# Design review of a minibinder for a Legionellales L,D-transpeptidase

The target is an L,D-transpeptidase from a Legionellales bacterium, possibly a single domain of it: MHQDGMSLTSGPYANQPQPNPTYSFPETRSEKGKCFIFDPKQAAWAAYDENGHLVKDGFASGGRDYCSDINSPCHTPTGVYHVYQKEGADCKSSIFPIGKGGAPMPYCMFFHGGFAVHGSYDVVPGQNVSHGCVRVSPADAEWLSQNFMNVGTTVVVEHY

The starting design is a minibinder of 92 residues: DEEDLFLRLEEIEAMDFDAFMDRIKEFIAAMRANEAGDDDNDEQEQLMMRYIRKYLQFARDNGNEGELYRFIKFLRDSLDDKQLRLFLFSNQ

Predicted complex (target, then binder):
Amino acid sequence: MHQDGMSLTSGPYANQPQPNPTYSFPETRSEKGKCFIFDPKQAAWAAYDENGHLVKDGFASGGRDYCSDINSPCHTPTGVYHVYQKEGADCKSSIFPIGKGGAPMPYCMFFHGGFAVHGSYDVVPGQNVSHGCVRVSPADAEWLSQNFMNVGTTVVVEHY
Amino acid sequence: DEEDLFLRLEEIEAMDFDAFMDRIKEFIAAMRANEAGDDDNDEQEQLMMRYIRKYLQFARDNGNEGELYRFIKFLRDSLDDKQLRLFLFSNQ
């Protein structure tokens, strides 16, 4: 990390680390019930327990505004869903690349048709870059699959 | 419900490709009929996705790359834009 100006600037952020892409989630929610939330505005996810307390959060990359290869908007669909199927570390996409057996989607957790939360090395902090799936780091996907997300767990996709 | 419209996974594994294609055509037709009359068809969408994924896994495991390509082409030709987003392009 460079030392240029991070600790010497004046103003509100002068006494704080140089900002990186960030996210923030409330410590509590009024709505009860265990849920995973994807917030595309922050490009981040949050896991809340059954009492509405924040358990864990992280960066996520969801669907981008427009996918030119399919000539279509490709936002992750806003709504309230439930995990209906999970696959392990060997999960692969169903279609692309064609003829190569699909792309890795470790610890995929499907919540709406072919839309899933899954591990990826292609999480771009602060950006949505997928065709619609919610990409999280491989470590986060493993944690979610092993410790938090089960068939039936609520998945909330916030508005863009 | 649990009869012709809810094709069991073991039946999928026992089918040859042409038989599977015929059953998927029937399933797509049933989904279209339900879409016209019912907003609450999540079970059918989930079941369709499970069938697609199971067949794709089976084709990969058995090296049936030509059948895989034919199946993907069939889906692209048979589904409308909304269904293609839901079932085919979502995890790209």
């Amino acid at each position: 990390m460079h030392q240029d100006g991070m600790s010497l600037t004046s103003g509100p952020y002068a006494n704080q680390p140089q900002p990186n892409p960030t996210y923030s989630f409330p410590e509590t929610r009024s709505e009860k019930g265990k849920c995973f939330i994807f917030d595309p505005k922050q490009a981040a996810w949050a896991a809340y327990d059954e009492n509405g307390h924040l358990v864990k959060d992280g960066f996520a990359s969801g669907g981008r505004d427009y996918c030119s290869d399919i000539n279509s908007p490709c936002h992750t669909p806003t709504g309230v869903y439930h995990v209906y199927q999970k696959e392990g570390a060997d999960c692969k996409s169903s279609i692309f690349p064609i003829g190569k057996g699909g792309a890795p989607m470790p610890y995929c957790m499907f919540f709406h048709g072919g839309f899933a939360v899954h591990g990826s090395y292609d999480v771009v902090p602060g950006q949505n870059v997928s065709h619609g799936c919610v990409r999280v780091s491989p470590a986060d996907a493993e944690w979610l699959s092993q410790n938090f997300m089960n068939v039936g767990t609520t998945v909330v996709v916030e508005h863009y | 419900d649990e009869e012709d419209l809810f094709l069991r996974l073991e039946e999928i594994e026992a089918m040859d490709f042409d038989a599977f294609m015929d059953r998927i055509k029937e399933f797509i037709a049933a989904m279209r009929a339900n879409e016209a009359g019912d907003d609450d068809n999540d079970e059918q969408e989930q079941l369709m996705m499970r069938y697609i994924r199971k067949y794709l896994q089976f084709a990969r495991d058995n090296g049936n790359e030509g059948e895989l390509y034919r199946f993907i082409k069939f889906l692209r030709d048979s589904l409308d834009d909304k269904q293609l987003r839901l079932f085919l392009f979502s995890n790209q």

In the starting model, binder helix 3 runs past target Tyr84, Gln85 and Glu87 toward the target loop spanning Lys92 to Gly101. Helix 4 meets that loop at Ile95 and Ile98. Helix 5 and the short tail after it lie against target His112 to Phe115, His131 and Cys133.

All structures and binding outcomes here come from computational prediction, not measurement. Each mutant is made from and compared with the baseline, the best design so far.

1. Following replacement of leucine 86 by glutamine and serine 90 by isoleucine, the complex shows greatly impaired predicted binding. In the baseline, binder Leu86 in helix 5 rests against target His112, Gly113 and Phe115, while the tail's Ser90 hydrogen-bonds to the target backbone at Gly114 and Cys133. The mutant cannot be placed reliably, so a lost hydrophobic contact and crowding of the tail are only possible causes. The starting design remains the baseline.

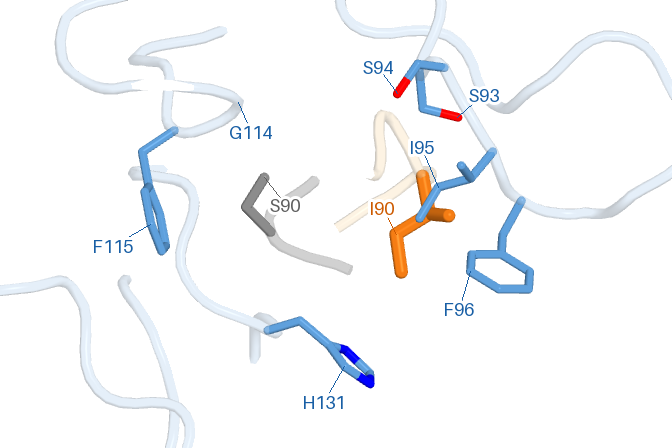
Serine 90 to isoleucine, overlaid on the baseline pose near target Gly114 and Phe115, with the old side chain gray, the new one orange and target residues blue. These views use one predicted model apiece and draw its polar contacts as dashes; some don't hold up in repeat predictions, and the text doesn't count them.

2. It would seem that arginine 53 to alanine with leucine 56 to phenylalanine leaves predicted affinity far lower. On helix 3, binder Arg53 forms a salt bridge with target Glu87, bonds to the Lys92 backbone and lies against Phe110, while binder Leu56 touches target Ser94. Alanine has neither arginine's charge nor its reach, which may explain why no convincing complex forms, though the bulkier phenylalanine could contribute. Neither replacement is kept.

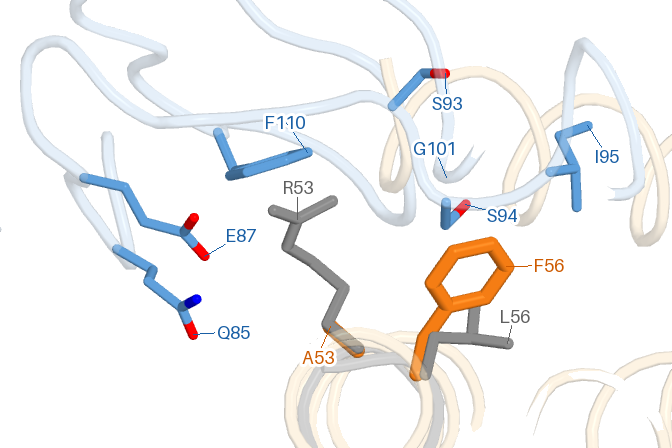
Arginine 53 to alanine and leucine 56 to phenylalanine, overlaid on the baseline pose near target Glu87, Ser94 and Phe110.

3. Taken together, arginine 85 to threonine, phenylalanine 89 to tyrosine and glutamine 92 to histidine appear to strongly disfavor modelled binding. Binder Arg85 reaches from helix 5 to the target backbone at His75 and His131, probably too far for threonine. Binder Phe89 sits against hydrophobic target Ile70 and Phe96, and the binder's terminal Gln92 bonds to target Asp69. The mutant's position is uncertain, and the baseline stands.

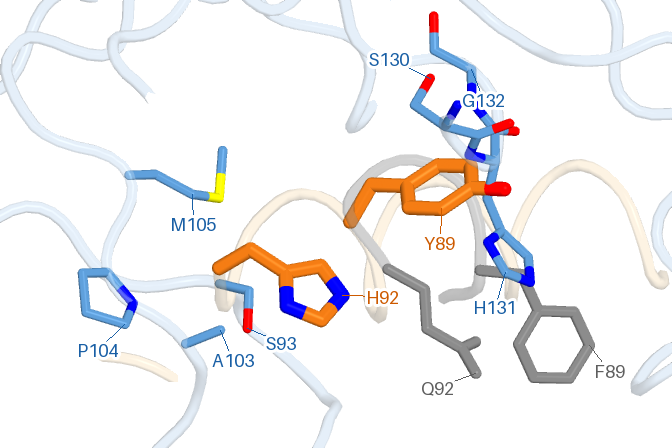
Glutamine 92 to histidine and phenylalanine 89 to tyrosine, overlaid on the baseline pose near target Met105 and His131.

4. Following the replacements arginine 76 to leucine, serine 90 to tyrosine and glutamine 92 to tyrosine, computed binding is severely impaired. Binder Arg76 in helix 4 has no lasting target contact, so suspicion falls on the tail. A tyrosine ring may not fit where serine nestles against target Gly114 and Phe115, but there is no dependable model to confirm this. The mutant is dropped.

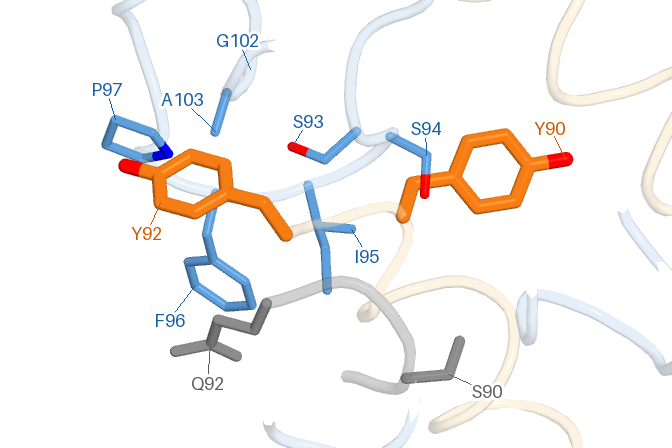
Serine 90 and glutamine 92 each to tyrosine, overlaid on the baseline pose near target Ser93 to Pro97.

5. It would seem that asparagine 91 to tyrosine with glutamine 92 to threonine leaves expected affinity much lower. Binder Asn91 fits against target Ser93 and Met105, where a ring may be too large. Threonine may also fall short of target Asp69, Phe96 and His131, which glutamine reaches. No clear binding mode emerges, and the baseline is unchanged.

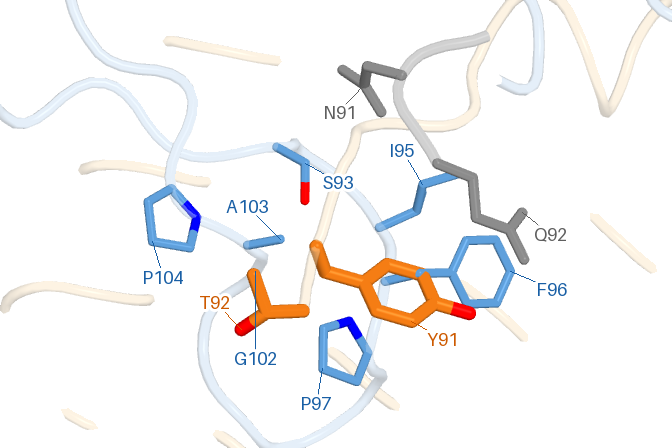
Asparagine 91 to tyrosine and glutamine 92 to threonine, overlaid on the baseline pose near target Ser93 and Phe96.

6. Taken as a set, glutamine 46 to methionine, arginine 50 to glutamine and glutamate 65 to histidine appear to weigh heavily against predicted binding. Binder Gln46 and Arg50 in helix 3 touch target Tyr84 and Gln85, respectively, while binder Glu65 only grazes target Gly99 and Lys100. These modest contacts do not explain why the mutant lacks a reliable pose. It is set aside.

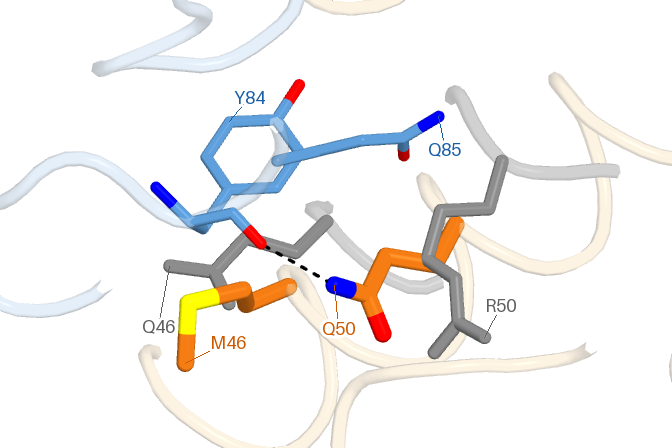
Glutamine 46 to methionine and arginine 50 to glutamine, with target Tyr84 and Gln85.

7. Following methionine 49 to asparagine, phenylalanine 87 to serine and asparagine 91 to alanine, the complex shows far poorer modelled binding. Binder Met49 covers target Gly113 and Gly114, binder Asn91 meets target Ser93 and Met105, and binder Phe87 has no steady partner on the target. Shorter side chains at 49 and 91 plausibly leave gaps, although the new arrangement is unresolved. None is retained.

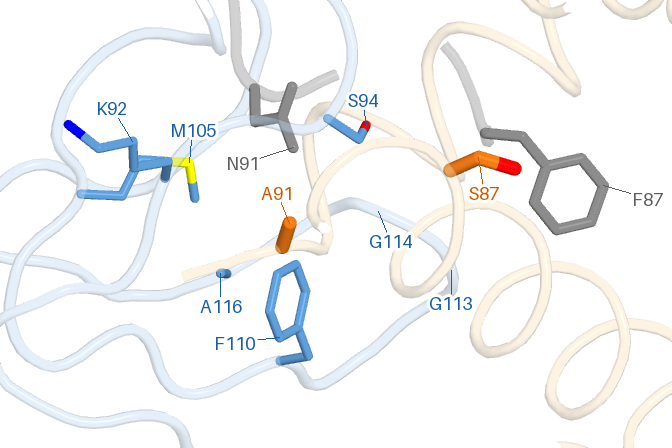
Asparagine 91 to alanine and phenylalanine 87 to serine, overlaid on the baseline pose near target Ser94, Met105 and Gly114.

8. It would seem that arginine 60 to glutamine, leucine 68 to isoleucine and serine 90 to alanine leave predicted affinity far higher. On helix 3, binder Arg60 bonds to the target backbone at Ser93 and Gly101, whereas Gln60 does so at Ser94, Ile95 and Gly99. On helix 4, binder Ile68 gains a contact with target Ile98 that leucine lacks, Glu65 joins it, and binder Ile72 reaches target Phe96. Binder Ala90 stays against target Gly114 and Phe115 without serine's hydrogen bonds. A closer fit around the target's Ile98 loop is a likely reason, as glutamine can both donate and accept hydrogen bonds, but no replacement can be credited alone. All three enter the baseline.

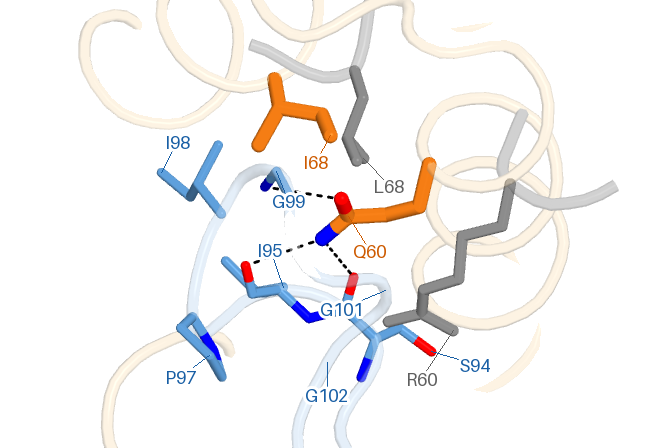
Arginine 60 to glutamine and leucine 68 to isoleucine, with target Ser94, Ile95, Ile98 and Gly99.

9. Taken together, glutamate 45 to leucine, glutamine 46 to phenylalanine and glutamine 92 to isoleucine appear to sharply disfavor computed binding. Binder Leu45 gives up a faint contact with target His112, while binder Phe46 still meets target Tyr84. In the tail, Ile92 keeps target Phe96 but loses His131. Binder Met49 also leaves target Gly114, and binder Ile72 leaves target Ile95 and Phe96, suggesting a wider loosening. Mutant 8 remains the baseline.

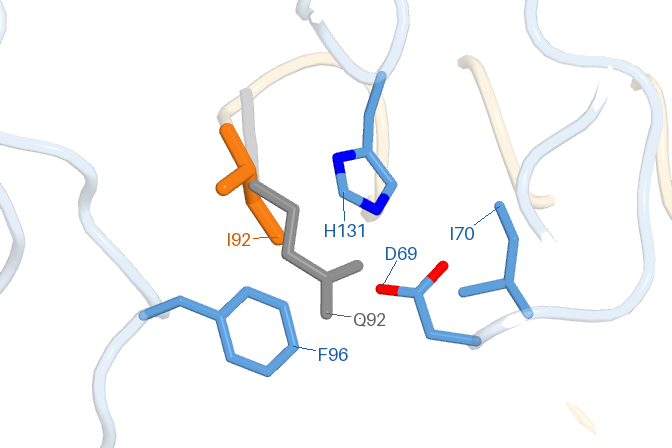
Glutamine 92 to isoleucine, with target Asp69, Ile70, Phe96 and His131.

10. Following glutamine 46 to leucine, isoleucine 68 to methionine and leucine 86 to asparagine, predicted binding is greatly impaired. The baseline side chains rest on target Tyr84, Ile98 and the His112 to Phe115 patch, respectively, and the mutant has no trustworthy placement. As in mutant 1, a polar residue at binder position 86 may suit that patch poorly, though the other replacements could matter too. The baseline holds.

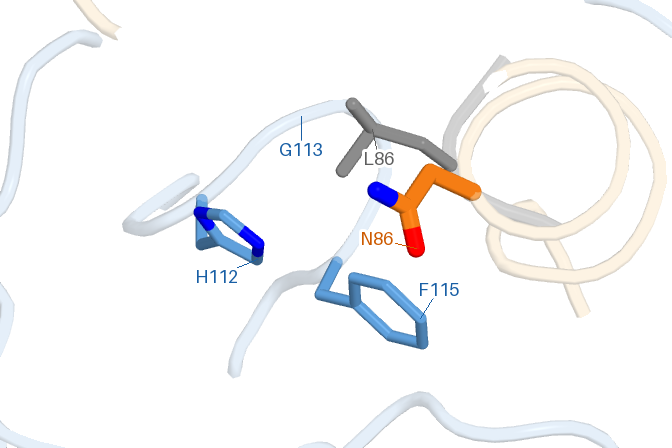
Leucine 86 to asparagine, with target His112, Gly113 and Phe115.

11. It would seem that arginine 53 to alanine, glutamine 57 to alanine and leucine 86 to threonine leave modelled affinity much lower. Binder Gln57 only brushes target Lys92 and Ser94. Likelier causes are the loss of arginine's salt bridge to target Glu87 and of leucine's cover over target Phe115, but the complex is too uncertain to inspect. Nothing is carried forward.

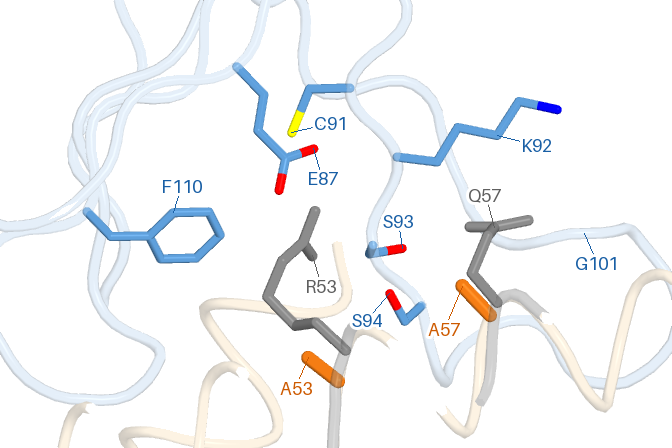
Arginine 53 and glutamine 57 each to alanine, overlaid on the baseline pose near target Glu87, Lys92 and Ser94.

12. Taken as a pair, aspartate 42 to glutamine and glutamine 46 to asparagine appear to favor predicted binding. Binder position 42 in helix 3, previously without a steady contact, now lightly touches target Val80 and Tyr81. Binder Asn46 keeps target Tyr84 and adds a hydrogen bond to the Gly113 backbone, perhaps because the shorter amide is better placed. Elsewhere, binder Asn91 gains a bond to the target Ser94 backbone, while binder Gln60 loses its bond to target Ile95. Both replacements join the baseline, their separate effects unknown.

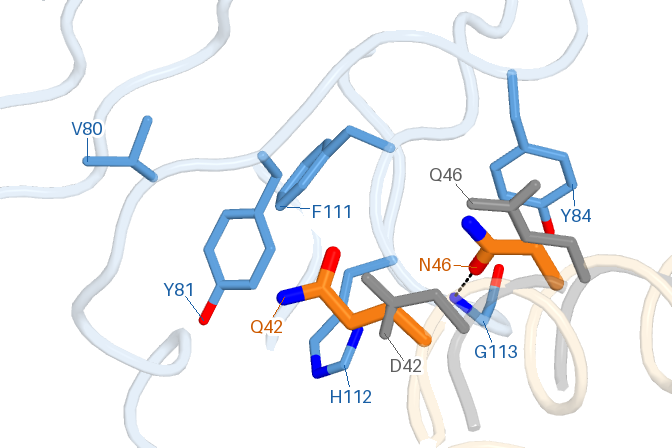
Aspartate 42 to glutamine and glutamine 46 to asparagine, with target Val80, Tyr81, Tyr84 and Gly113.

13. Following leucine 56 to phenylalanine, arginine 85 to tyrosine and asparagine 91 to glutamate, the complex shows far weaker expected binding. In this baseline, binder Leu56 touches target Ile95, binder Arg85 bonds to the target backbone at Pro73 to His75 and His131, and binder Asn91 bonds to target Ser94 and Gly114. Tyrosine is unlikely to reproduce arginine's network, and a charged glutamate side chain cannot donate hydrogen bonds. Either, or the larger ring at 56, might explain the lack of a settled pose. The mutant is discarded.

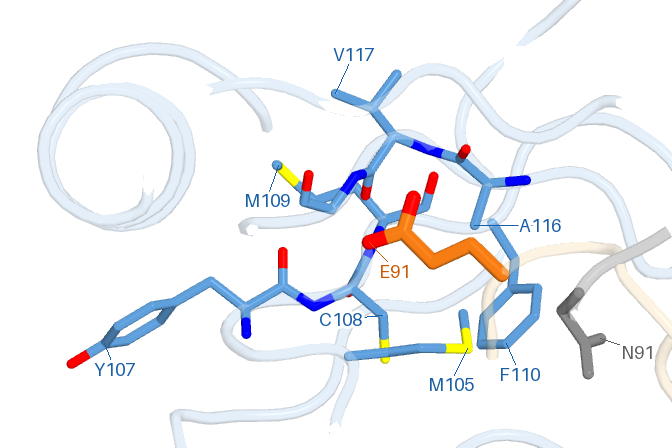
Asparagine 91 to glutamate, overlaid on the baseline pose near target Met105, Phe110 and His118.

14. It would seem that leucine 56 to isoleucine, glutamine 57 to leucine and phenylalanine 89 to leucine leave predicted affinity about where it was. Binder Ile56 keeps target Ile95, both new helix 3 side chains touch target Ser94, and binder Leu89 preserves the contact with target Ile70. Binder Gln60 regains its bond to target Ile95, but binder Arg53 and Asn91 each give up a bond to target Ser94. Gains and losses may cancel, and mutant 12 stays the baseline.

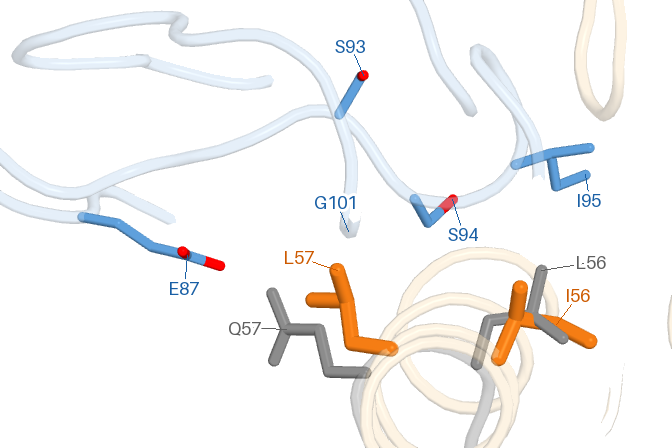
Leucine 56 to isoleucine and glutamine 57 to leucine, with target Ser94 and Ile95.

15. Taken together, glutamine 42 to phenylalanine, methionine 49 to glutamine and glutamine 92 to methionine appear roughly neutral for computed binding. Binder Phe42 settles against target Tyr81 and His112, and binder Gln49 still covers target Gly113 and Gly114. In the tail, Met92 keeps target Phe96 and His131 and adds Ile70, without glutamine's hydrogen bond. Bonds gained by binder Glu45 and Gln60, along with the new packing, may offset those lost there and at binder Arg53 and Asn91. The baseline is unchanged.

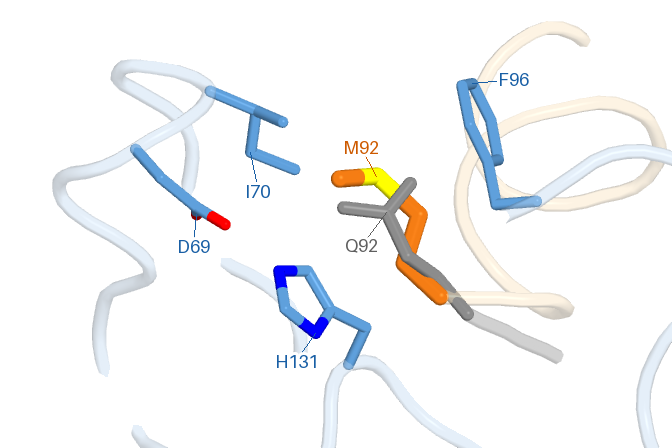
Glutamine 92 to methionine, with target Ile70, Phe96 and His131.

16. Following tyrosine 69 to aspartate, leucine 86 to phenylalanine and glutamine 92 to arginine, modelled binding is severely impaired. Binder Phe86 retains leucine's contacts, and binder Arg92 stays against target Phe96 and His131, trading the bond to His131 for one from its own backbone to target Arg135. On helix 4, however, Asp69 scarcely reaches target Ile98, and binder Glu65 loses it too. Exchanging a ring for a short, charged group beside this hydrophobic residue is a plausible cause, though bonds to target Ser94 also disappear. The replacements are not kept.

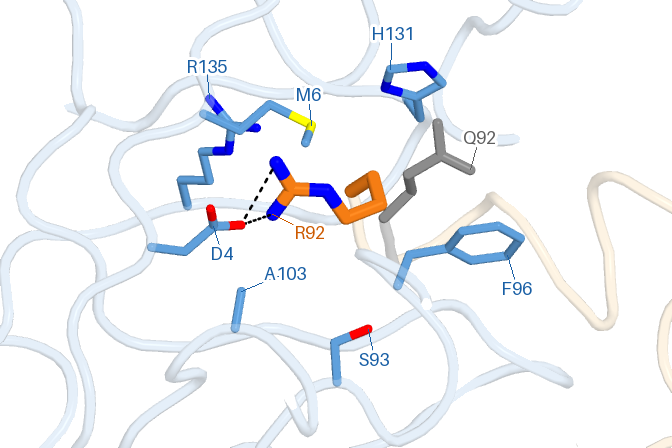
Glutamine 92 to arginine, with target Phe96, His131 and Arg135.

The best design overall is mutant 12, predicted to bind far better than the start. It carries aspartate 42 to glutamine, glutamine 46 to asparagine, arginine 60 to glutamine, leucine 68 to isoleucine and serine 90 to alanine, and its interface is modelled with confidence.

Its sequence is: DEEDLFLRLEEIEAMDFDAFMDRIKEFIAAMRANEAGDDDNQEQENLMMRYIRKYLQFAQDNGNEGEIYRFIKFLRDSLDDKQLRLFLFANQ

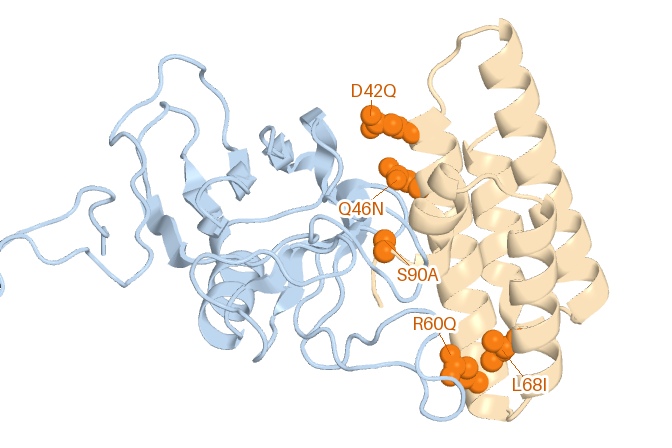
The whole final complex, with the target pale blue, the binder pale orange and side chains that differ from the start as orange spheres.

Because every mutant combines replacements, what this target wants at any one position is an inference. On binder helix 3, the predictions favor arginine at 53 opposite target Glu87, and neutral amides that bond to the target backbone: asparagine at 46 and glutamine at 60. On helix 4, they favor Ile68, Tyr69 and Ile72 as hydrophobic cover for target Ile95, Phe96 and Ile98. In helix 5 and the tail, they favor Arg85 and Asn91 for hydrogen bonding, Leu86 against target Phe115, and a small residue at 90, where alanine's backbone bonds to target Cys133 in the final model. Binder position 92 suits a flexible, uncharged glutamine or methionine, and positions 42, 49, 56, 57 and 89 allow some variation.

The predictions argue against removing the binder's arginines at 53 and 85, putting polar residues at 86 or bulky ones at 90, replacing Asn91, making position 46 hydrophobic, or uncovering target Ile98.